Side-chain swaps in a nanobody against putative ripening-related protein 6

The target is putative ripening-related protein 6 from Cryptomeria japonica, possibly a single domain of it: MMMTMCTSASERRGRLTVNSFEKGGDGGGPSACDGHFHSNKEHWVALPPPTFHHNSNCFRKVKISARGKSTVATVIDECAKPCKDDIVDASESVWKALGVHPGSNDFGLMPITWHFIS

The starting binder is a nanobody, numbered sequentially along its chain: QVQLQESGGGLVQAGGSLTLSCAVSGLTFSTVSSGWFRQAPGKEREFVAAITPRGSFTYYTDSVKGRFTISRDNAKNTVFLQMNSLKPEDTAVYYCAARFPRKGYSGRFEEDYDYWGQGTQVTVSS

Modelled complex:
Amino acid sequence: MMMTMCTSASERRGRLTVNSFEKGGDGGGPSACDGHFHSNKEHWVALPPPTFHHNSNCFRKVKISARGKSTVATVIDECAKPCKDDIVDASESVWKALGVHPGSNDFGLMPITWHFIS
Amino acid sequence: QVQLQESGGGLVQAGGSLTLSCAVSGLTFSTVSSGWFRQAPGKEREFVAAITPRGSFTYYTDSVKGRFTISRDNAKNTVFLQMNSLKPEDTAVYYCAARFPRKGYSGRFEEDYDYWGQGTQVTVSS
């Protein structure tokens, strides 16, 4: 029996940005998915409208890969326009899990690949 | 009417220090992120540093890390840039900028910012 992948097999190219999911941070208002703020110590992403898809992808997991490392994060918010379509806007904990320290050259904007996980 | 007014620029010897200030009026300062950009003659305006509304996060371009410190005083509606160990390549017009926090923008690019000051000249002599 062939095992079917639970998520789209389509690997996406994108750019990872950093933002805050906490109240008073640089990411603005609460989550479009649940109306709450979330800790930056957890792995969160905000996606632009084409990949956020009118909240239908809320709480889905994404696997993000860069620089030979991977991590899993949860879709919790939308980055509405003028957010570019290839953005994955992630909490600092996602960056750390990918081995990118806040003081490094790549912190805040770097190329990634990613896909939804079922 | 939103206004951002830089001050504190001038001429300084290499190795010296200078503090820039930016007074912000016409908006609720405690709700905006603020940043500093600079433009040397013949070059594009480039990101220097940014700070979130409560000061919880600061960001720096690599060439200034360890030498420059951004800070803010929300009671005085003012953002500061402390510049130490200045080098001739730091010579530029320095601009203060402000933006409302939002997902999808890191605050490291000039198009991320909604309001701008007129700039203050910093000249570092060798």

All structures and binding effects described here come from a model, and none is an experimental finding.

The first candidate makes two swaps in the binder, P53H in CDR2 and P101Q in CDR3. P53 grazes the target's G24–D26 loop, and P101 rests against target D26. As far as predicted binding goes, the pair is highly detrimental. No reliable pose emerges, perhaps because the loop leaves little room for larger side chains, and the starting sequence remains the working design.

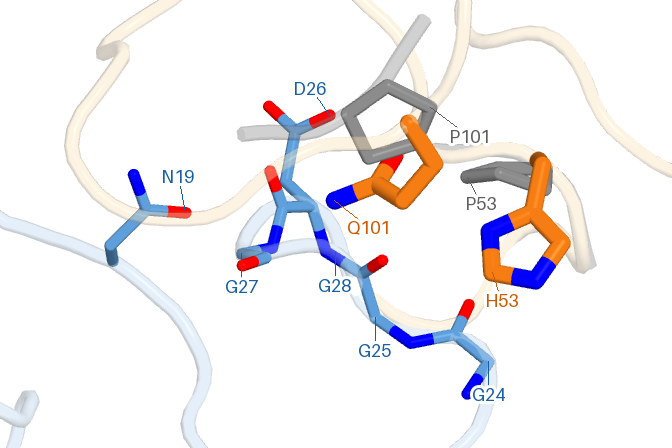
P53H and P101Q laid onto the earlier pose near target G24–G28, with old side chains gray, new ones orange and target residues blue. Throughout, dashed lines are the polar contacts of just the one model drawn; the description keeps to bonds found in a majority of the models.

Next come T52H and Y105R. Binder T52 lies against target D26, while Y105 in CDR3 contacts target P82 and C83 and hydrogen-bonds to their backbone and to N19. Modelled binding drops steeply, and the pair is discarded. The binder cannot be placed with confidence, so the contacts do not reveal which swap is responsible.

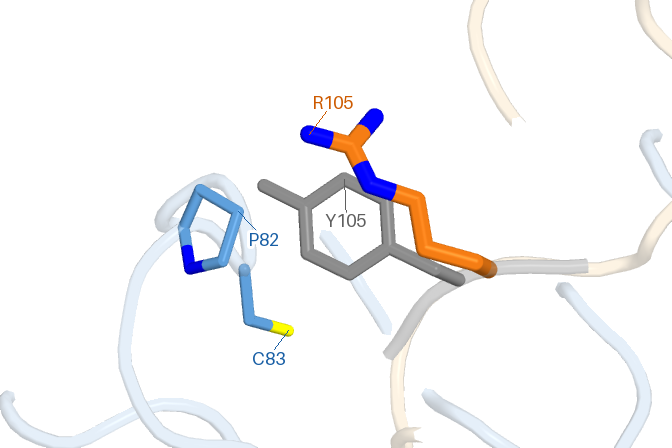
Y105R beside target P82 and C83.

S33R replaces a CDR1 serine that hydrogen-bonds to target D26, and G104W replaces a CDR3 glycine whose backbone bonds to target D89. What this variant does to predicted binding is reduce it greatly, and it too is dropped. The pose is again uncertain. Tryptophan may simply not fit where the backbone approaches the target so closely.

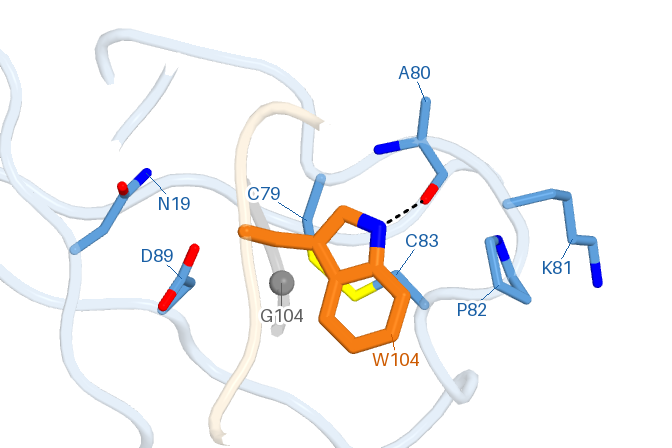
G104W among target N19, C79–C83 and D89.

The following candidate pairs F57Y with P101A. In CDR2, F57 only brushes target S20, N40 and E92, while P101 sits against target D26. Relative to the working design, the swaps make a better predicted binder, and both are kept. The pose shifts: Y57 settles against target V18, P102 and F107 and hydrogen-bonds to E92, A101 makes only light contact, and binder S33 lets go of target D26. Tyrosine plausibly suits a greasy patch with an acid at its edge, although the alanine may share the credit.

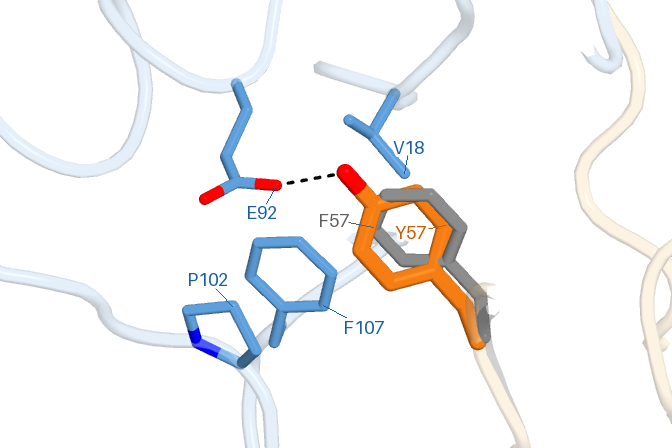
F57Y near target V18, E92, P102 and F107, with the old binder laid onto the new pose.

S56R and Y105W follow. In the shifted pose, binder S56 hydrogen-bonds to target D26, and Y105 skims target T17, V18 and N19. It seems from the model that this variant binds far more strongly, and it becomes the working design. R56 forms a salt bridge with target E92, and the backbone bond to target N19 passes from binder R102 to W105. The new charge pair is the likelier explanation, but neither swap is tested alone.

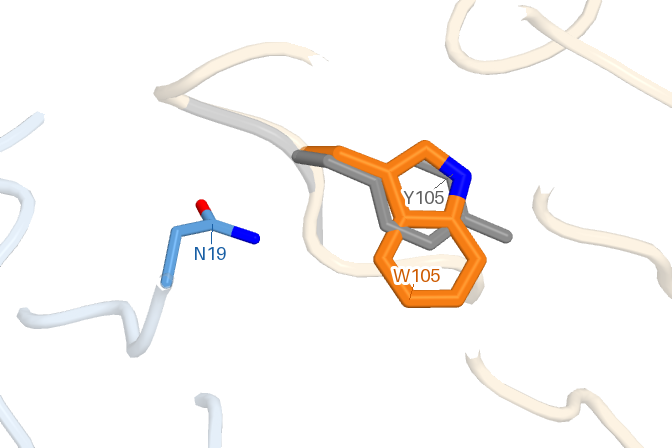
Y105W beside target N19.

R99P and R108E both alter CDR3. R99 now has no lasting contact with the target, whereas R108 bonds to the backbone of target F107 and leans on L109. There is reason to expect that these swaps make binding much weaker, so both arginines stay. No dependable pose is found. Glutamate cannot donate the hydrogen bond that arginine does, and proline may distort the loop.

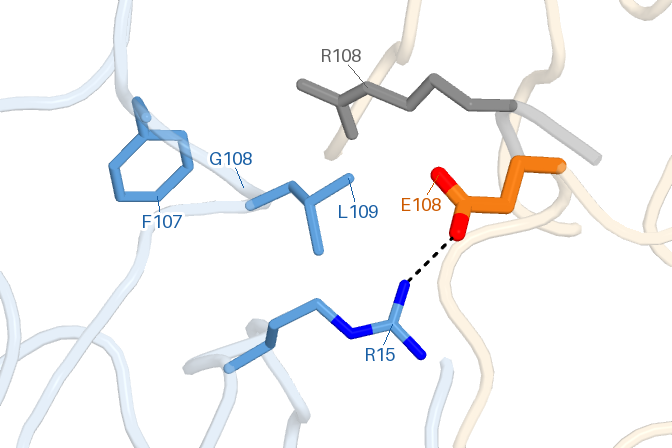
R108E near target R15 and F107–L109.

Another candidate combines R54M, at a CDR2 residue bonded to the backbone of target G24, with Y57A, at the ring that contacts target V18, E92, P102 and F107. As far as computed binding goes, the combination is severely detrimental and is set aside. M54 hardly reaches target G24, A57 holds no stable contact, and the salt bridge from binder R56 disappears. The ring probably both fills its patch and steadies its neighbour.

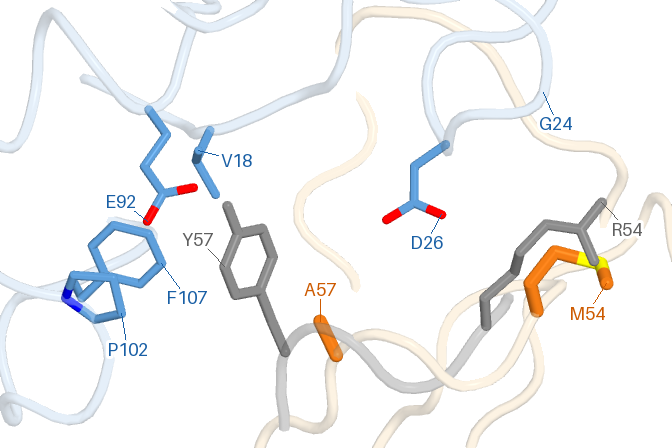
R54M and Y57A with target G24, D26, V18, E92, P102 and F107.

R56S and Y57F restore the original residues at two binder positions that engage target E92. Binding falls, per the model, and the working design stands. F57 keeps the ring contacts but has no hydroxyl to offer, and S56 merely grazes target D26. This milder loss suggests that the polar bonds to target E92 add to what the ring provides.

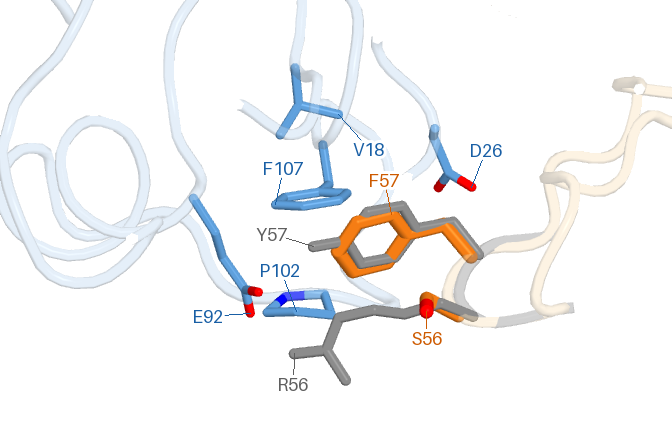
R56S and Y57F with target V18, D26, E92, P102 and F107.

T52K and Y59H change CDR2 residues that lie against target D26 and target F107 and G108, respectively. What the variant does to modelled binding is cut it sharply, and it is not retained. K52 gains a bond to the backbone of target V18, but H59 scarcely meets target F107, binder R102 loses its backbone bond to target D26, and binder R56 ends up near the like-charged target K96. One added bond apparently cannot repay this wider disturbance.

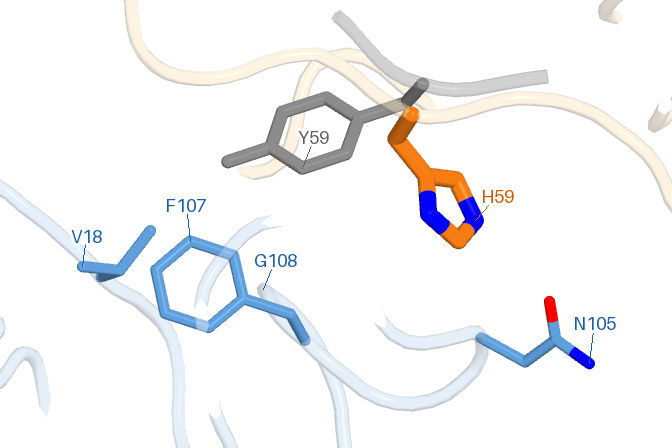
Y59H near target V18, N105, F107 and G108.

Next are P53A and R54T. Binder P53 now presses on target D26, and R54 bonds to the backbone of target G24. Relative to the working design, the pair yields a better binder in the prediction and is carried forward. The backbones of A53 and T54 both hydrogen-bond to target D26, as do the side chains of T54 and T52, and the bond to target N19 returns from binder W105 to R102. Replacing proline frees a backbone NH, and threonine adds a hydroxyl at short range, which together likely cradle the aspartate.

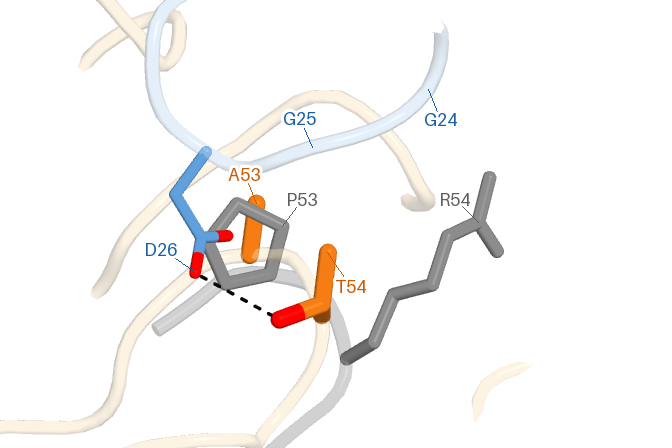
P53A and R54T beside target G24, G25 and D26.

T54Y replaces that threonine, and K103D replaces a CDR3 lysine that lies among target F21, G27, A46 and C79, bonds to the backbone of G27 and G29, and forms a salt bridge with D77. The variant seems, by computation, to bind far less strongly and is dropped. Y54 loses the side-chain bond to target D26, and D103 faces target D77 and D89. Repulsion between these acids is probably much of the cost.

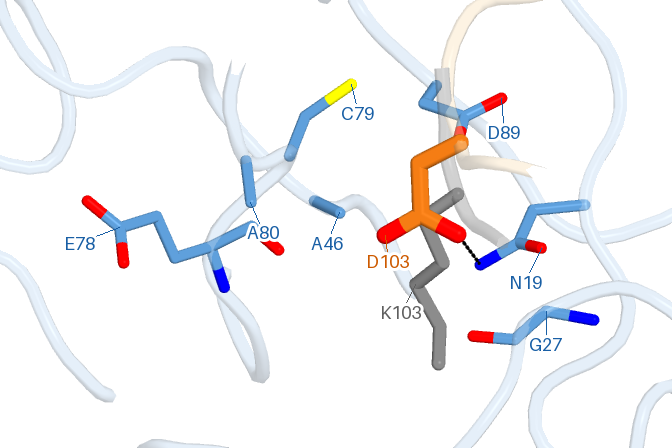
K103D among target N19, G27, A46, E78–A80 and D89.

In CDR3, S106V changes a serine that brushes target T17 and L109, and E111R changes a glutamate salt-bridged to target K84. There is reason to expect binding that is neither appreciably stronger nor weaker, so the working design is unchanged. V106 fits against target T17 and L109, while R111 sits near the positive target R15 and K84, and binder Y59 loses its contacts. Gains and losses may cancel, or these positions may matter little.

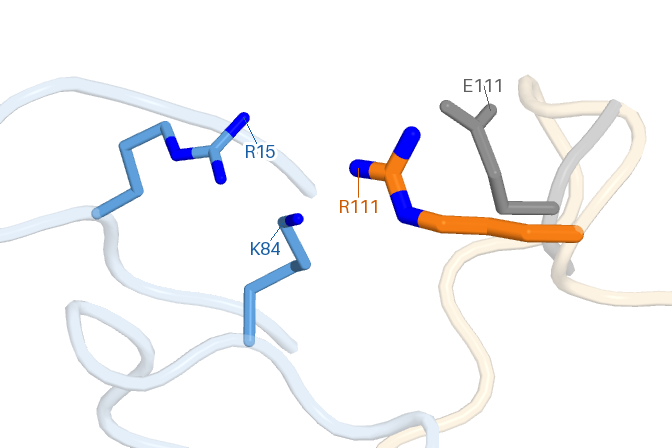
E111R near target R15 and K84.

K103S and W105M exchange the lysine paired with target D77 and a tryptophan that now only skims target V18 and N19. As far as predicted binding goes, the change is strongly detrimental, and neither swap is kept. S103 touches target N19 and M105 touches target P82, but the salt bridge is gone, along with the backbone bonds of binder R102. No like charge is introduced this time, which suggests that the lysine's reach and charge are valuable in themselves.

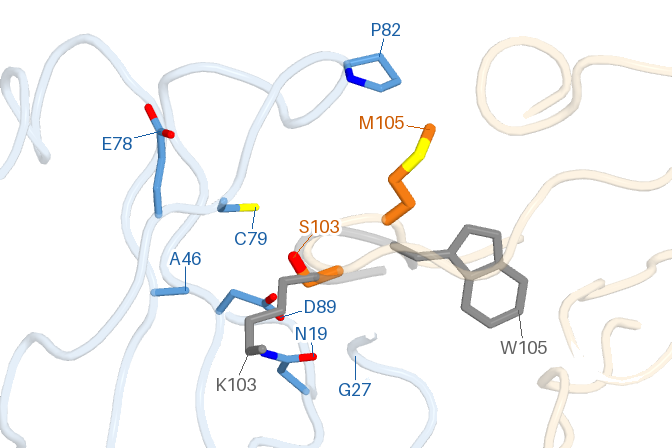
K103S and W105M with target N19, G27, A46, C79, P82 and D89.

R108V and F109K alter two binder residues that rest on target L109, the arginine also bonding to the backbone of target F107. Modelled binding plunges, and the candidate is rejected. V108 retains only a glancing contact, and K109 has no consistent partner. A short valine and a charged lysine presumably cover the target's leucine poorly.

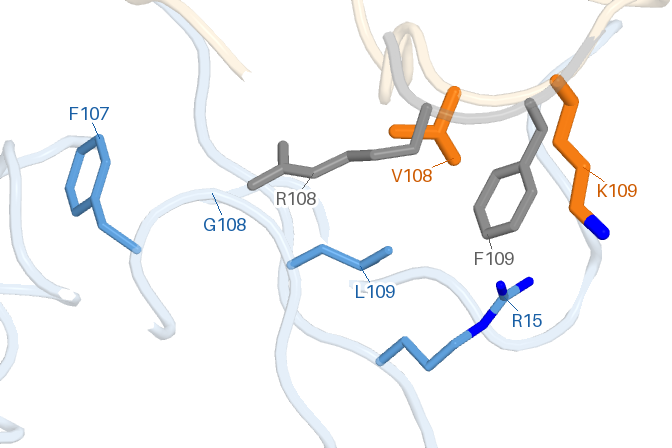
R108V and F109K near target R15 and F107–L109.

T54N and G104A replace the binder threonine that grips target D26 and the glycine whose backbone bonds to target D89. What this variant does to expected binding is lower it greatly, leaving the working design in place. N54 only grazes target G25 and D26. A104 keeps its bond and touches target C83, but binder R102 loses its bond to target N19, and K103 leaves target A46. The weakened hold on the aspartate may be responsible, or even a methyl group at position 104 may displace CDR3.

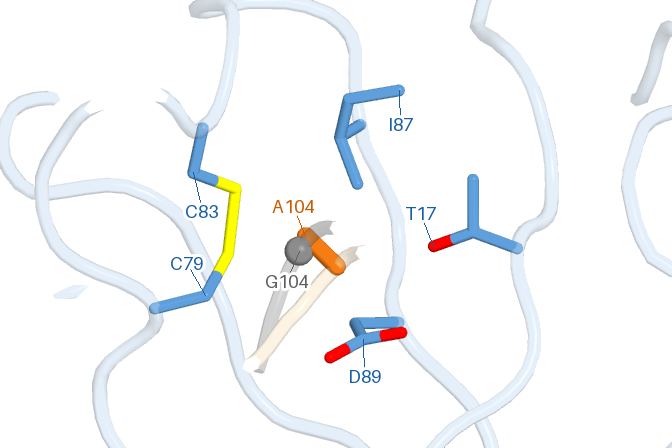
G104A among target T17, C79, C83, I87 and D89.

The best design overall carries P53A, R54T, S56R, F57Y, P101A and Y105W, and is predicted to bind far better than the start, with a confidently modelled interface: QVQLQESGGGLVQAGGSLTLSCAVSGLTFSTVSSGWFRQAPGKEREFVAAITATGRYTYYTDSVKGRFTISRDNAKNTVFLQMNSLKPEDTAVYYCAARFARKGWSGRFEEDYDYWGQGTQVTVSS

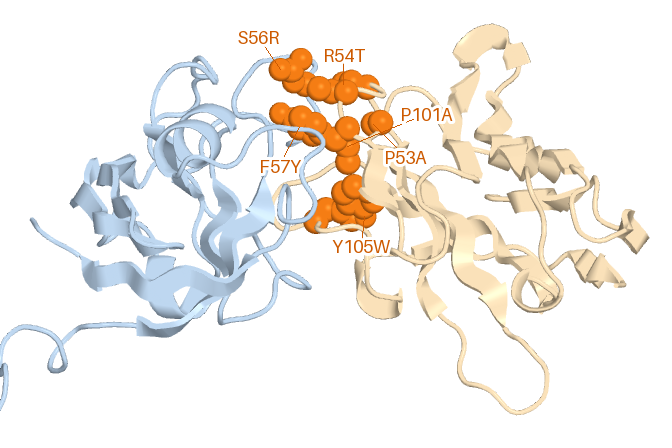
The whole final complex, with the target pale blue, the binder pale orange and side chains that differ from the start shown as orange spheres.

The predictions favor a binder that surrounds target D26 with compact residues and hydrogen-bond donors, here T52, A53 and T54, with A101 and the backbone of R102 contributed by CDR3. They favor arginine at binder position 56 and tyrosine at 57 to engage target E92 and the neighbouring nonpolar patch, and lysine at 103 to reach target D77, followed by glycine at 104. Binder Y59, R108 and F109 supply the broad side chains that cover target F107–L109, while positions 106 and 111 appear more tolerant. Because the swaps come in pairs, these single-position preferences are inferences. The predictions disfavor added bulk around target D26, an acid or short side chain at binder position 103, any side chain at 104, and loss of the rings at 57 and 109.